# Designing a minibinder against tRNA 2-thiouridine synthesizing protein C

A leucine near the end of a helix, followed by a phenylalanine and an aspartate, marks this site on tRNA 2-thiouridine synthesizing protein C from Umboniibacter. Every structure and binding outcome here is computed, not measured.

Target sequence: MRDLLICFTSDPYATPVAQERIDLLIAALNFDRDAALLLLGPSALALNTVQSPSFAKSAAAKLQLLELFDLEDIFVCSSSLPKQTVVPVKELPKSELKALMDEFKNVWIL

Starting binder, 81 residues: SLRRAREKLIKLLEDAIEKGIELRELKEPARRIRMRVVEVFMEDPTPENFRIAKILADILNAIIKGDAERSDIEDYIKLLN

Modelled complex:
Amino acid sequence: MRDLLICFTSDPYATPVAQERIDLLIAALNFDRDAALLLLGPSALALNTVQSPSFAKSAAAKLQLLELFDLEDIFVCSSSLPKQTVVPVKELPKSELKALMDEFKNVWIL
Amino acid sequence: SLRRAREKLIKLLEDAIEKGIELRELKEPARRIRMRVVEVFMEDPTPENFRIAKILADILNAIIKGDAERSDIEDYIKLLN
Repeated sequence: MRDLLICFTSDPYATPVAQERIDLLIAALNFDRDAALLLLGPSALALNTVQSPSFAKSAAAKLQLLELFDLEDIFVCSSSLPKQTVVPVKELPKSELKALMDEFKNVWIL
Repeated sequence: SLRRAREKLIKLLEDAIEKGIELRELKEPARRIRMRVVEVFMEDPTPENFRIAKILADILNAIIKGDAERSDIEDYIKLLN
């Protein structure tokens, strides 16, 4: 059983607080926690190509930063998947969401 | 800067050669340099800075995971230069 699944549900460009949530995942990875990321609904907008202004660029850059920790498990729901993504992702059908969440001791919905 | 982080990593690797230190003993210094790389990249997240940060991070992650051997050090320094 894996340790931590962090689920983002909100548009990362709607508020600055969305950026702070990515920092929680970064901290967990920096201490070698077994963590994964699940992007639900509007949170998948962070996967789009680099955008201006600096707030939006910061969200996309934070996803790219996760590659610096060798994070391989970034899941996105099939209905939310953009045509191009700034980082590699694993597409997940909606029917498999419960099974994914059940693989983790801790599921944080942020 | 990424240049300072690169210099710290080169120094760490050179010290390991000079002092006979196994790379698995360097996990904690490697984590500190990785966090510095992350911080510096976030200050200026350009594609060029990502390319450099990724080179540094790949070496650091190999050390942190225990996948790096002393025989790899010369190749790592070559990648960093």

That leucine, the target's Leu68, forms a hydrophobic patch with Leu65 and Phe69, flanked by Asp32 and Asp70. The binder meets it with helices 2 and 3. Each trial mutates the template, meaning the best design so far, and is compared with it.

## Trial 1

Changing the binder's methionine 35 to asparagine, valine 38 to tryptophan and lysine 65 to asparagine greatly reduces predicted binding. No reliable pose emerges. In the template, Met35 touches target Asn30, Val38 sits against the hydrophobic patch, and Lys65 forms a salt bridge with target Asp70. Crowding by tryptophan and loss of charge are both plausible causes.

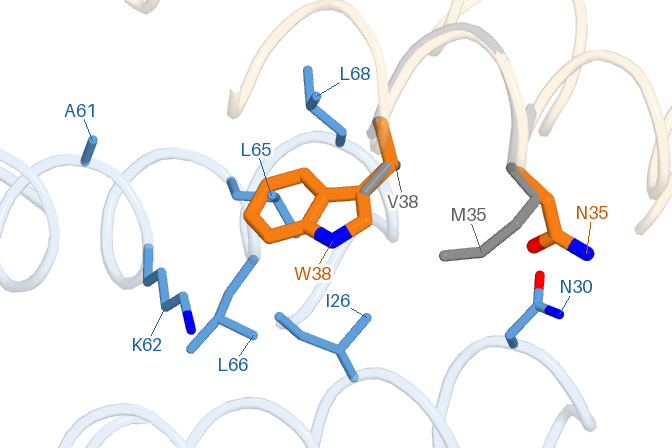
Valine 38 to tryptophan and methionine 35 to asparagine, laid onto the template's pose near target Asn30, Leu65 and Leu68, with old side chains gray, new ones orange and target residues blue. Each close-up shows one of several predicted models, with close polar atoms joined by dashes; only those that persist from model to model count as bonds in the text.

## Trial 2

With binder arginine 31 to phenylalanine, arginine 34 to lysine and phenylalanine 41 to leucine, the modelled interaction gets much weaker and the pose is uncertain. Both arginines pair with target Asp32, while Phe41 rests on target Leu65. Phenylalanine carries no charge, and lysine may not reproduce Arg34's additional hydrogen bond to the target's Asn30 backbone.

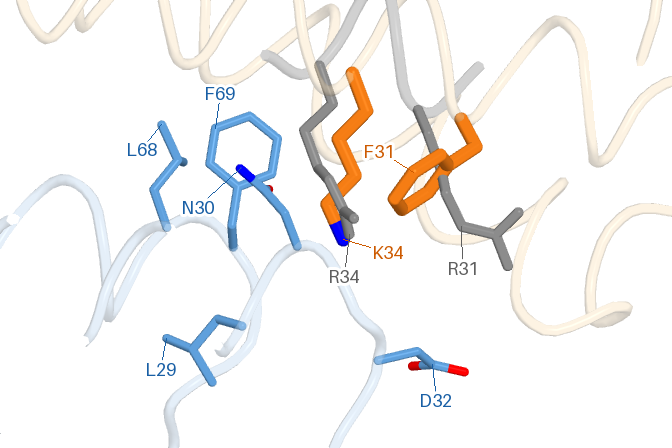
Arginine 34 to lysine and arginine 31 to phenylalanine, beside target Asn30, Asp32 and Phe69.

## Trial 3

The single binder mutation valine 38 to isoleucine reduces predicted binding. Isoleucine keeps valine's contacts with target Leu65 and Phe69 but loses Leu68. Since it adds only one carbon, the result suggests little spare room here.

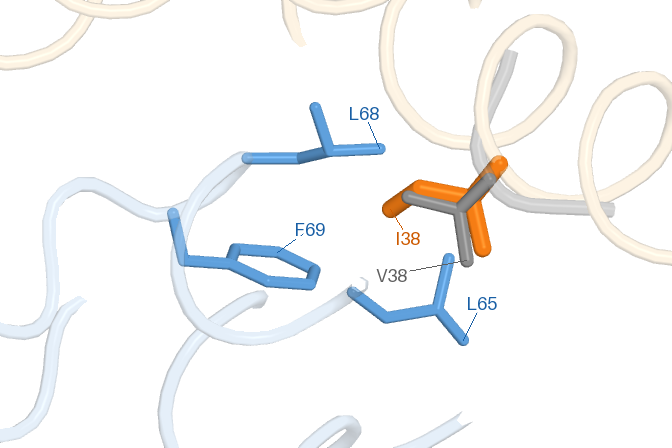
Valine 38 to isoleucine, with target Leu65, Leu68 and Phe69.

## Trial 4

Pairing binder valine 38 to isoleucine with phenylalanine 50 to tryptophan weakens the modelled interaction. Tryptophan covers target Gln64, Glu67 and Leu68 as phenylalanine does. Ile38 keeps Leu68 this time, so losing that contact is not a general explanation for isoleucine's effect. Binder Asn61 gains target Phe69, but binder Pro45 leaves target Ala61 and binder Lys54 loses its salt bridge to Asp70, perhaps because the extra bulk shifts the helices.

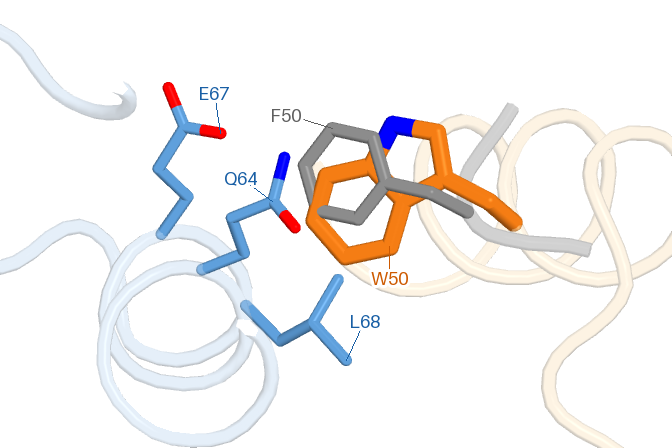
Phenylalanine 50 to tryptophan, with target Gln64, Glu67 and Leu68.

## Trial 5

The binder takes arginine 31 to phenylalanine, phenylalanine 41 to serine and isoleucine 64 to glutamine, and predicted binding is sharply reduced. Its placement becomes unreliable. The mutations remove a charged partner for target Asp32, the ring against target Leu65, and a hydrophobic side chain that only grazes Asp32 but may support the binder's fold. Their effects cannot be separated.

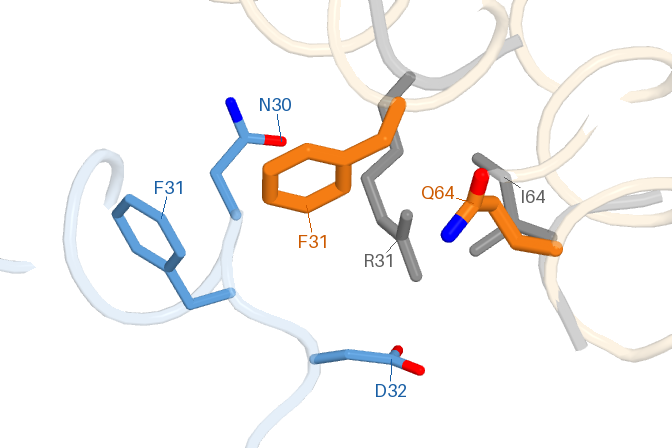
Arginine 31 to phenylalanine and isoleucine 64 to glutamine, near target Asn30, Phe31 and Asp32.

## Trial 6

Binder lysine 54 to tryptophan and lysine 65 to alanine make the modelled interaction far weaker, with no dependable pose. Both lysines form salt bridges with target Asp70, and Lys54 also lies against target Leu68. Neither replacement is charged, which probably leaves the aspartate poorly compensated.

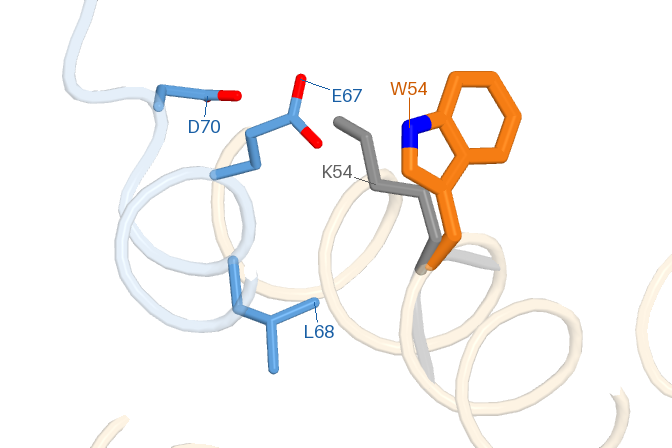
Lysine 54 to tryptophan, laid onto the template's pose beside target Glu67, Leu68 and Asp70.

## Trial 7

After binder proline 45 to methionine, phenylalanine 50 to isoleucine and lysine 54 to arginine, predicted binding is reduced. The pose is too uncertain to show new contacts. Pro45, in the loop between the binding helices, touches target Ala61, and replacing it may loosen that turn. The other mutations preserve hydrophobicity and charge but alter shapes beside target Leu68.

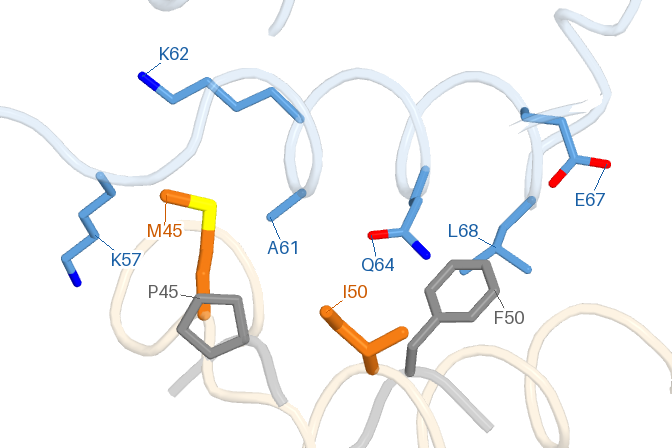
Phenylalanine 50 to isoleucine and proline 45 to methionine, near target Ala61, Gln64 and Leu68.

## Trial 8

Mutating binder lysine 54 to leucine and alanine 57 to tyrosine greatly weakens the modelled interaction. No trustworthy pose results. Both original residues contact target Leu68, and tyrosine may be too large for the space alanine occupies. Leucine also cannot replace the salt bridge to target Asp70.

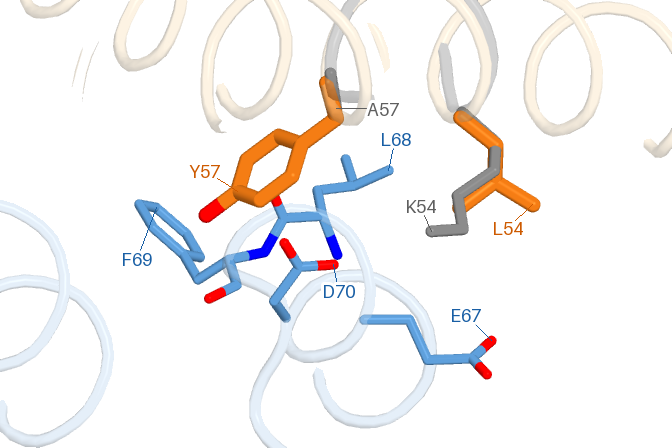
Lysine 54 to leucine and alanine 57 to tyrosine, laid onto the template's pose near target Leu68, Phe69 and Asp70.

## Trial 9

Binder isoleucine 33 to valine, phenylalanine 41 to alanine and phenylalanine 50 to arginine together improve predicted binding. Position 33 has no lasting target contact before or after. Ala41 only brushes target Leu65, and Arg50 keeps target Gln64 while giving up Glu67 and Leu68. Binder Met35 gains target Ile26 as binder Val38 leaves Leu65. Removing the rings may let the helices settle differently, though no mutation can be credited alone. This design becomes the template.

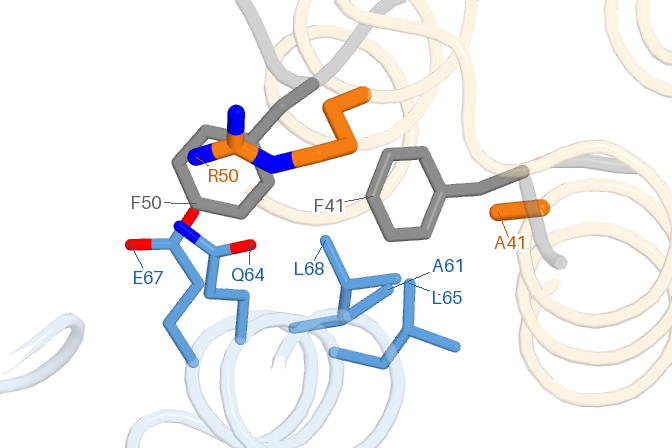
Phenylalanine 50 to arginine and phenylalanine 41 to alanine, with target Gln64, Leu65 and Leu68.

## Trial 10

With binder methionine 42 to aspartate alone, the modelled interaction gets stronger. Aspartate retains methionine's packing against target Lys62 and Leu65, and adds a salt bridge to Lys62 and a backbone hydrogen bond with target Lys57. These gains apparently outweigh repulsion from nearby target Asp23. A side chain's charge can evidently matter even where a hydrophobic one already fits. Asp42 joins the template.

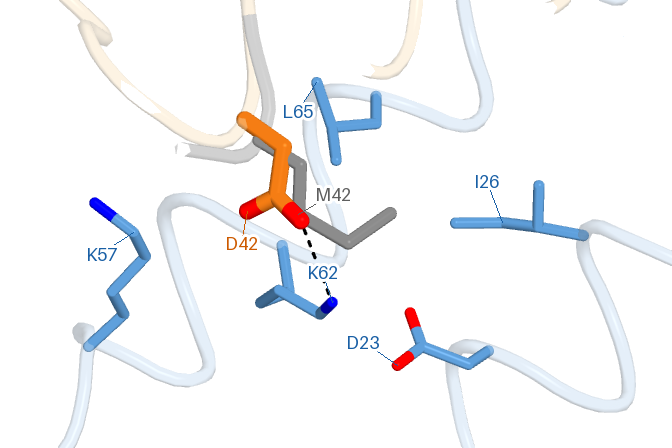
Methionine 42 to aspartate, among target Asp23, Lys57, Lys62 and Leu65.

## Trial 11

Introducing binder arginine 34 to valine, aspartate 42 to phenylalanine and aspartate 58 to glutamate leaves predicted binding much reduced. The pose is unresolved. Valine cannot supply Arg34's bonds to target Asn30 and Asp32, and phenylalanine cannot pair with the charge of target Lys62. Position 58, close to target Asp70, stays negative. The lost polar bonds are the likelier cause.

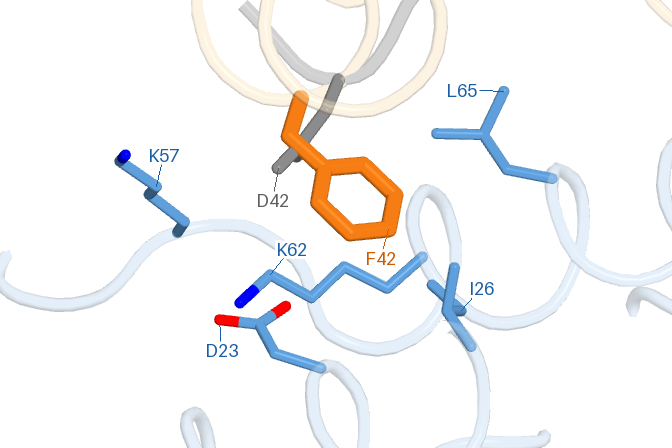
Aspartate 42 to phenylalanine, near target Asp23, Lys57 and Lys62.

## Trial 12

Binder lysine 11 to arginine and glutamate 28 to alanine leave predicted binding essentially unchanged. These positions, in helices 1 and 2, have no persistent target contact in either design. The template stays as it is.

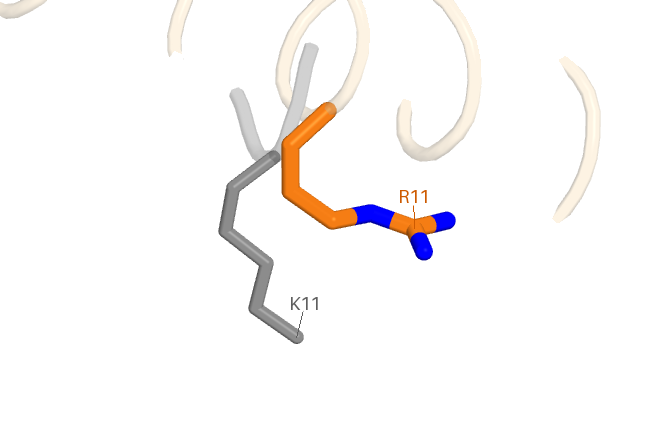
Lysine 11 to arginine, with no target residue near enough to draw.

## Trial 13

Combining binder glutamate 28 to alanine with arginine 70 to histidine and serine 71 to glutamate leaves the modelled interaction about as strong as before. Old and new side chains alike make no steady target contact, including the pair in helix 4. The mutations are not kept.

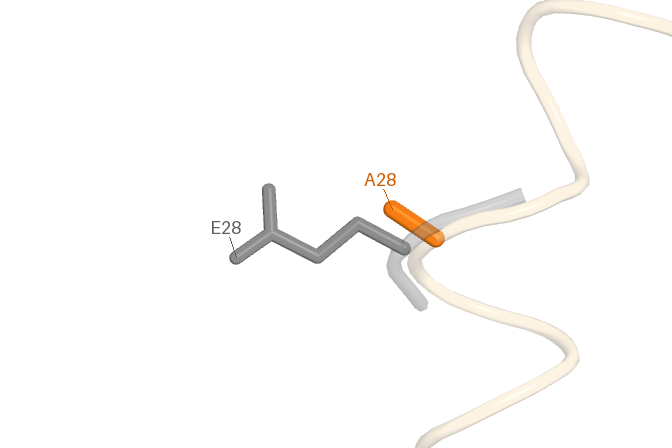
Glutamate 28 to alanine, with no target residue within drawing range.

## Trial 14

When the binder receives methionine 35 to arginine, aspartate 42 to methionine and arginine 50 to phenylalanine, predicted binding is greatly reduced. Arg35 loses target Ile26 and only skims Asn30. Met42 keeps target Leu65 but loses both target lysines, while Phe50 trades a hydrogen bond to target Gln64 for packing on Leu65.

Binder Pro45 gains target Phe55 and Ala56, and binder Asn61 gains Phe69, but hydrogen bonds from binder Arg34 to the Asn30 side chain and from Asn61 to Asp70 disappear. Reversing trial 10 probably explains part of the loss.

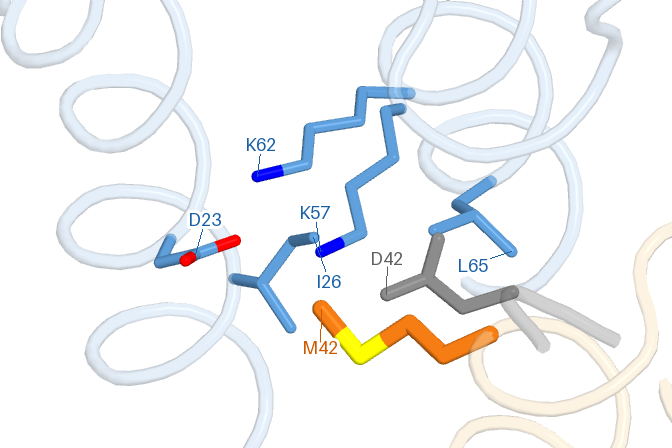
Aspartate 42 to methionine, with target Lys57, Lys62 and Leu65.

## Trial 15

Changing binder lysine 8 to alanine and valine 40 to alanine strengthens the modelled interaction. Neither position touches the target steadily, before or after, although binder Arg50 now packs against target Gln64. The contacts hardly explain the gain; alanine's preference for helices might help. Both mutations enter the template.

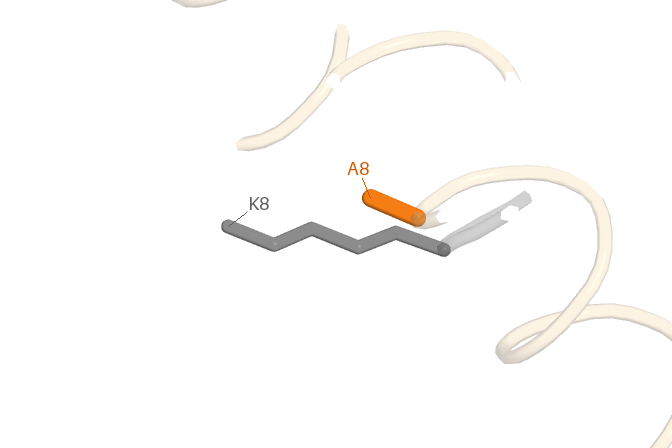
Lysine 8 to alanine, with no target residue close enough to show.

## Trial 16

On its own, binder lysine 54 to glutamine reduces predicted binding. Glutamine still touches target Leu68 but loses the salt bridge to Asp70, the packing on Glu67 and the hydrogen bond to Glu67's backbone. Lysine's reach and charge both seem useful here.

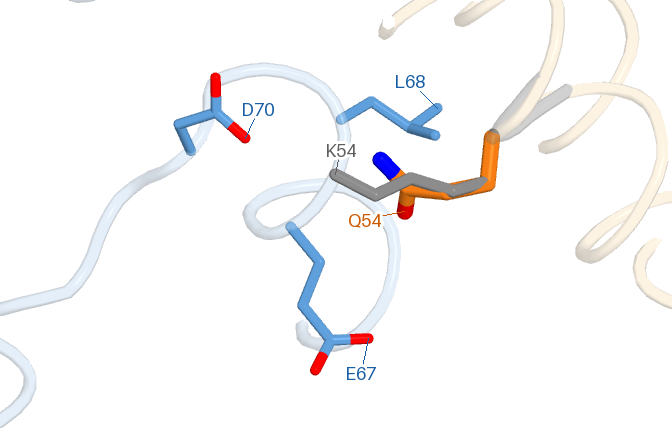
Lysine 54 to glutamine, beside target Glu67, Leu68 and Asp70.

## Trial 17

With binder arginine 31 to alanine, alanine 41 to serine and lysine 65 to asparagine, the modelled interaction gets far weaker. No convincing pose remains. Ala41 only grazes target Leu65 and Leu68, so losing the salt bridges from Arg31 to target Asp32 and Lys65 to target Asp70 is the more probable cause.

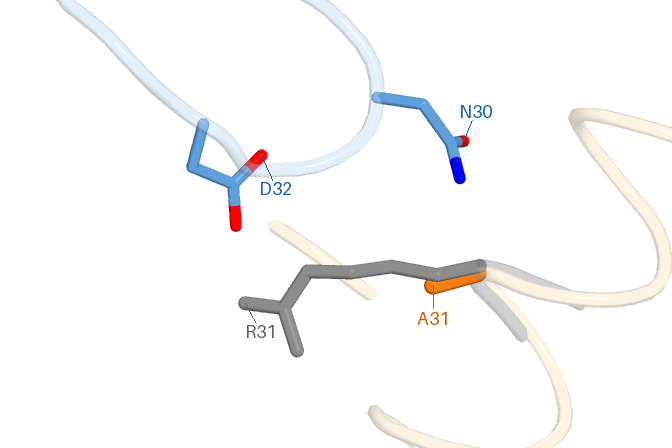
Arginine 31 to alanine, near target Asn30 and Asp32.

## What the target wants from a binder

The best design comes from trial 15 and carries Ala8, Val33, Ala40, Ala41, Asp42 and Arg50. Its interface is confidently modelled, and predicted binding is greatly improved over the start.

Final binder: SLRRAREALIKLLEDAIEKGIELRELKEPARRVRMRVVEAADEDPTPENRRIAKILADILNAIIKGDAERSDIEDYIKLLN

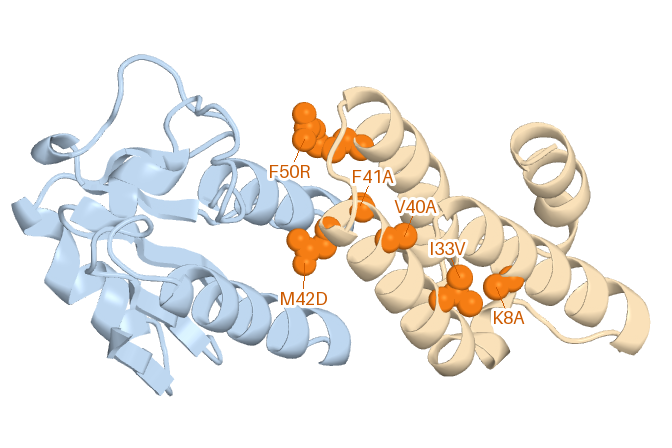
The final complex, with the target pale blue, the binder pale orange and side chains that differ from the start as orange spheres.

The predictions favor compact binder side chains against the target's hydrophobic patch: Val38, Ala53 and Ala57 all meet Leu68. Nearby, binder Met35 covers target Ile26 and Asn30, Pro45 touches target Ala61, and Arg50 lies against target Gln64.

Around this center, they favor complementary charges. Binder Arg31 and Arg34 pair with target Asp32, and binder Lys54 and Lys65 with target Asp70, supported by hydrogen bonds from binder Asn61. Binder Asp42 forms salt bridges with both target Lys57 and Lys62 in the final model.

Single mutations give the clearest guidance, favoring valine over isoleucine at binder position 38, aspartate over methionine at 42, and lysine over glutamine at 54. The remaining preferences rest on combined mutations or contacts alone. Overall, the predictions argue against adding bulk beside target Leu68 or removing the positive charges that face Asp32 and Asp70.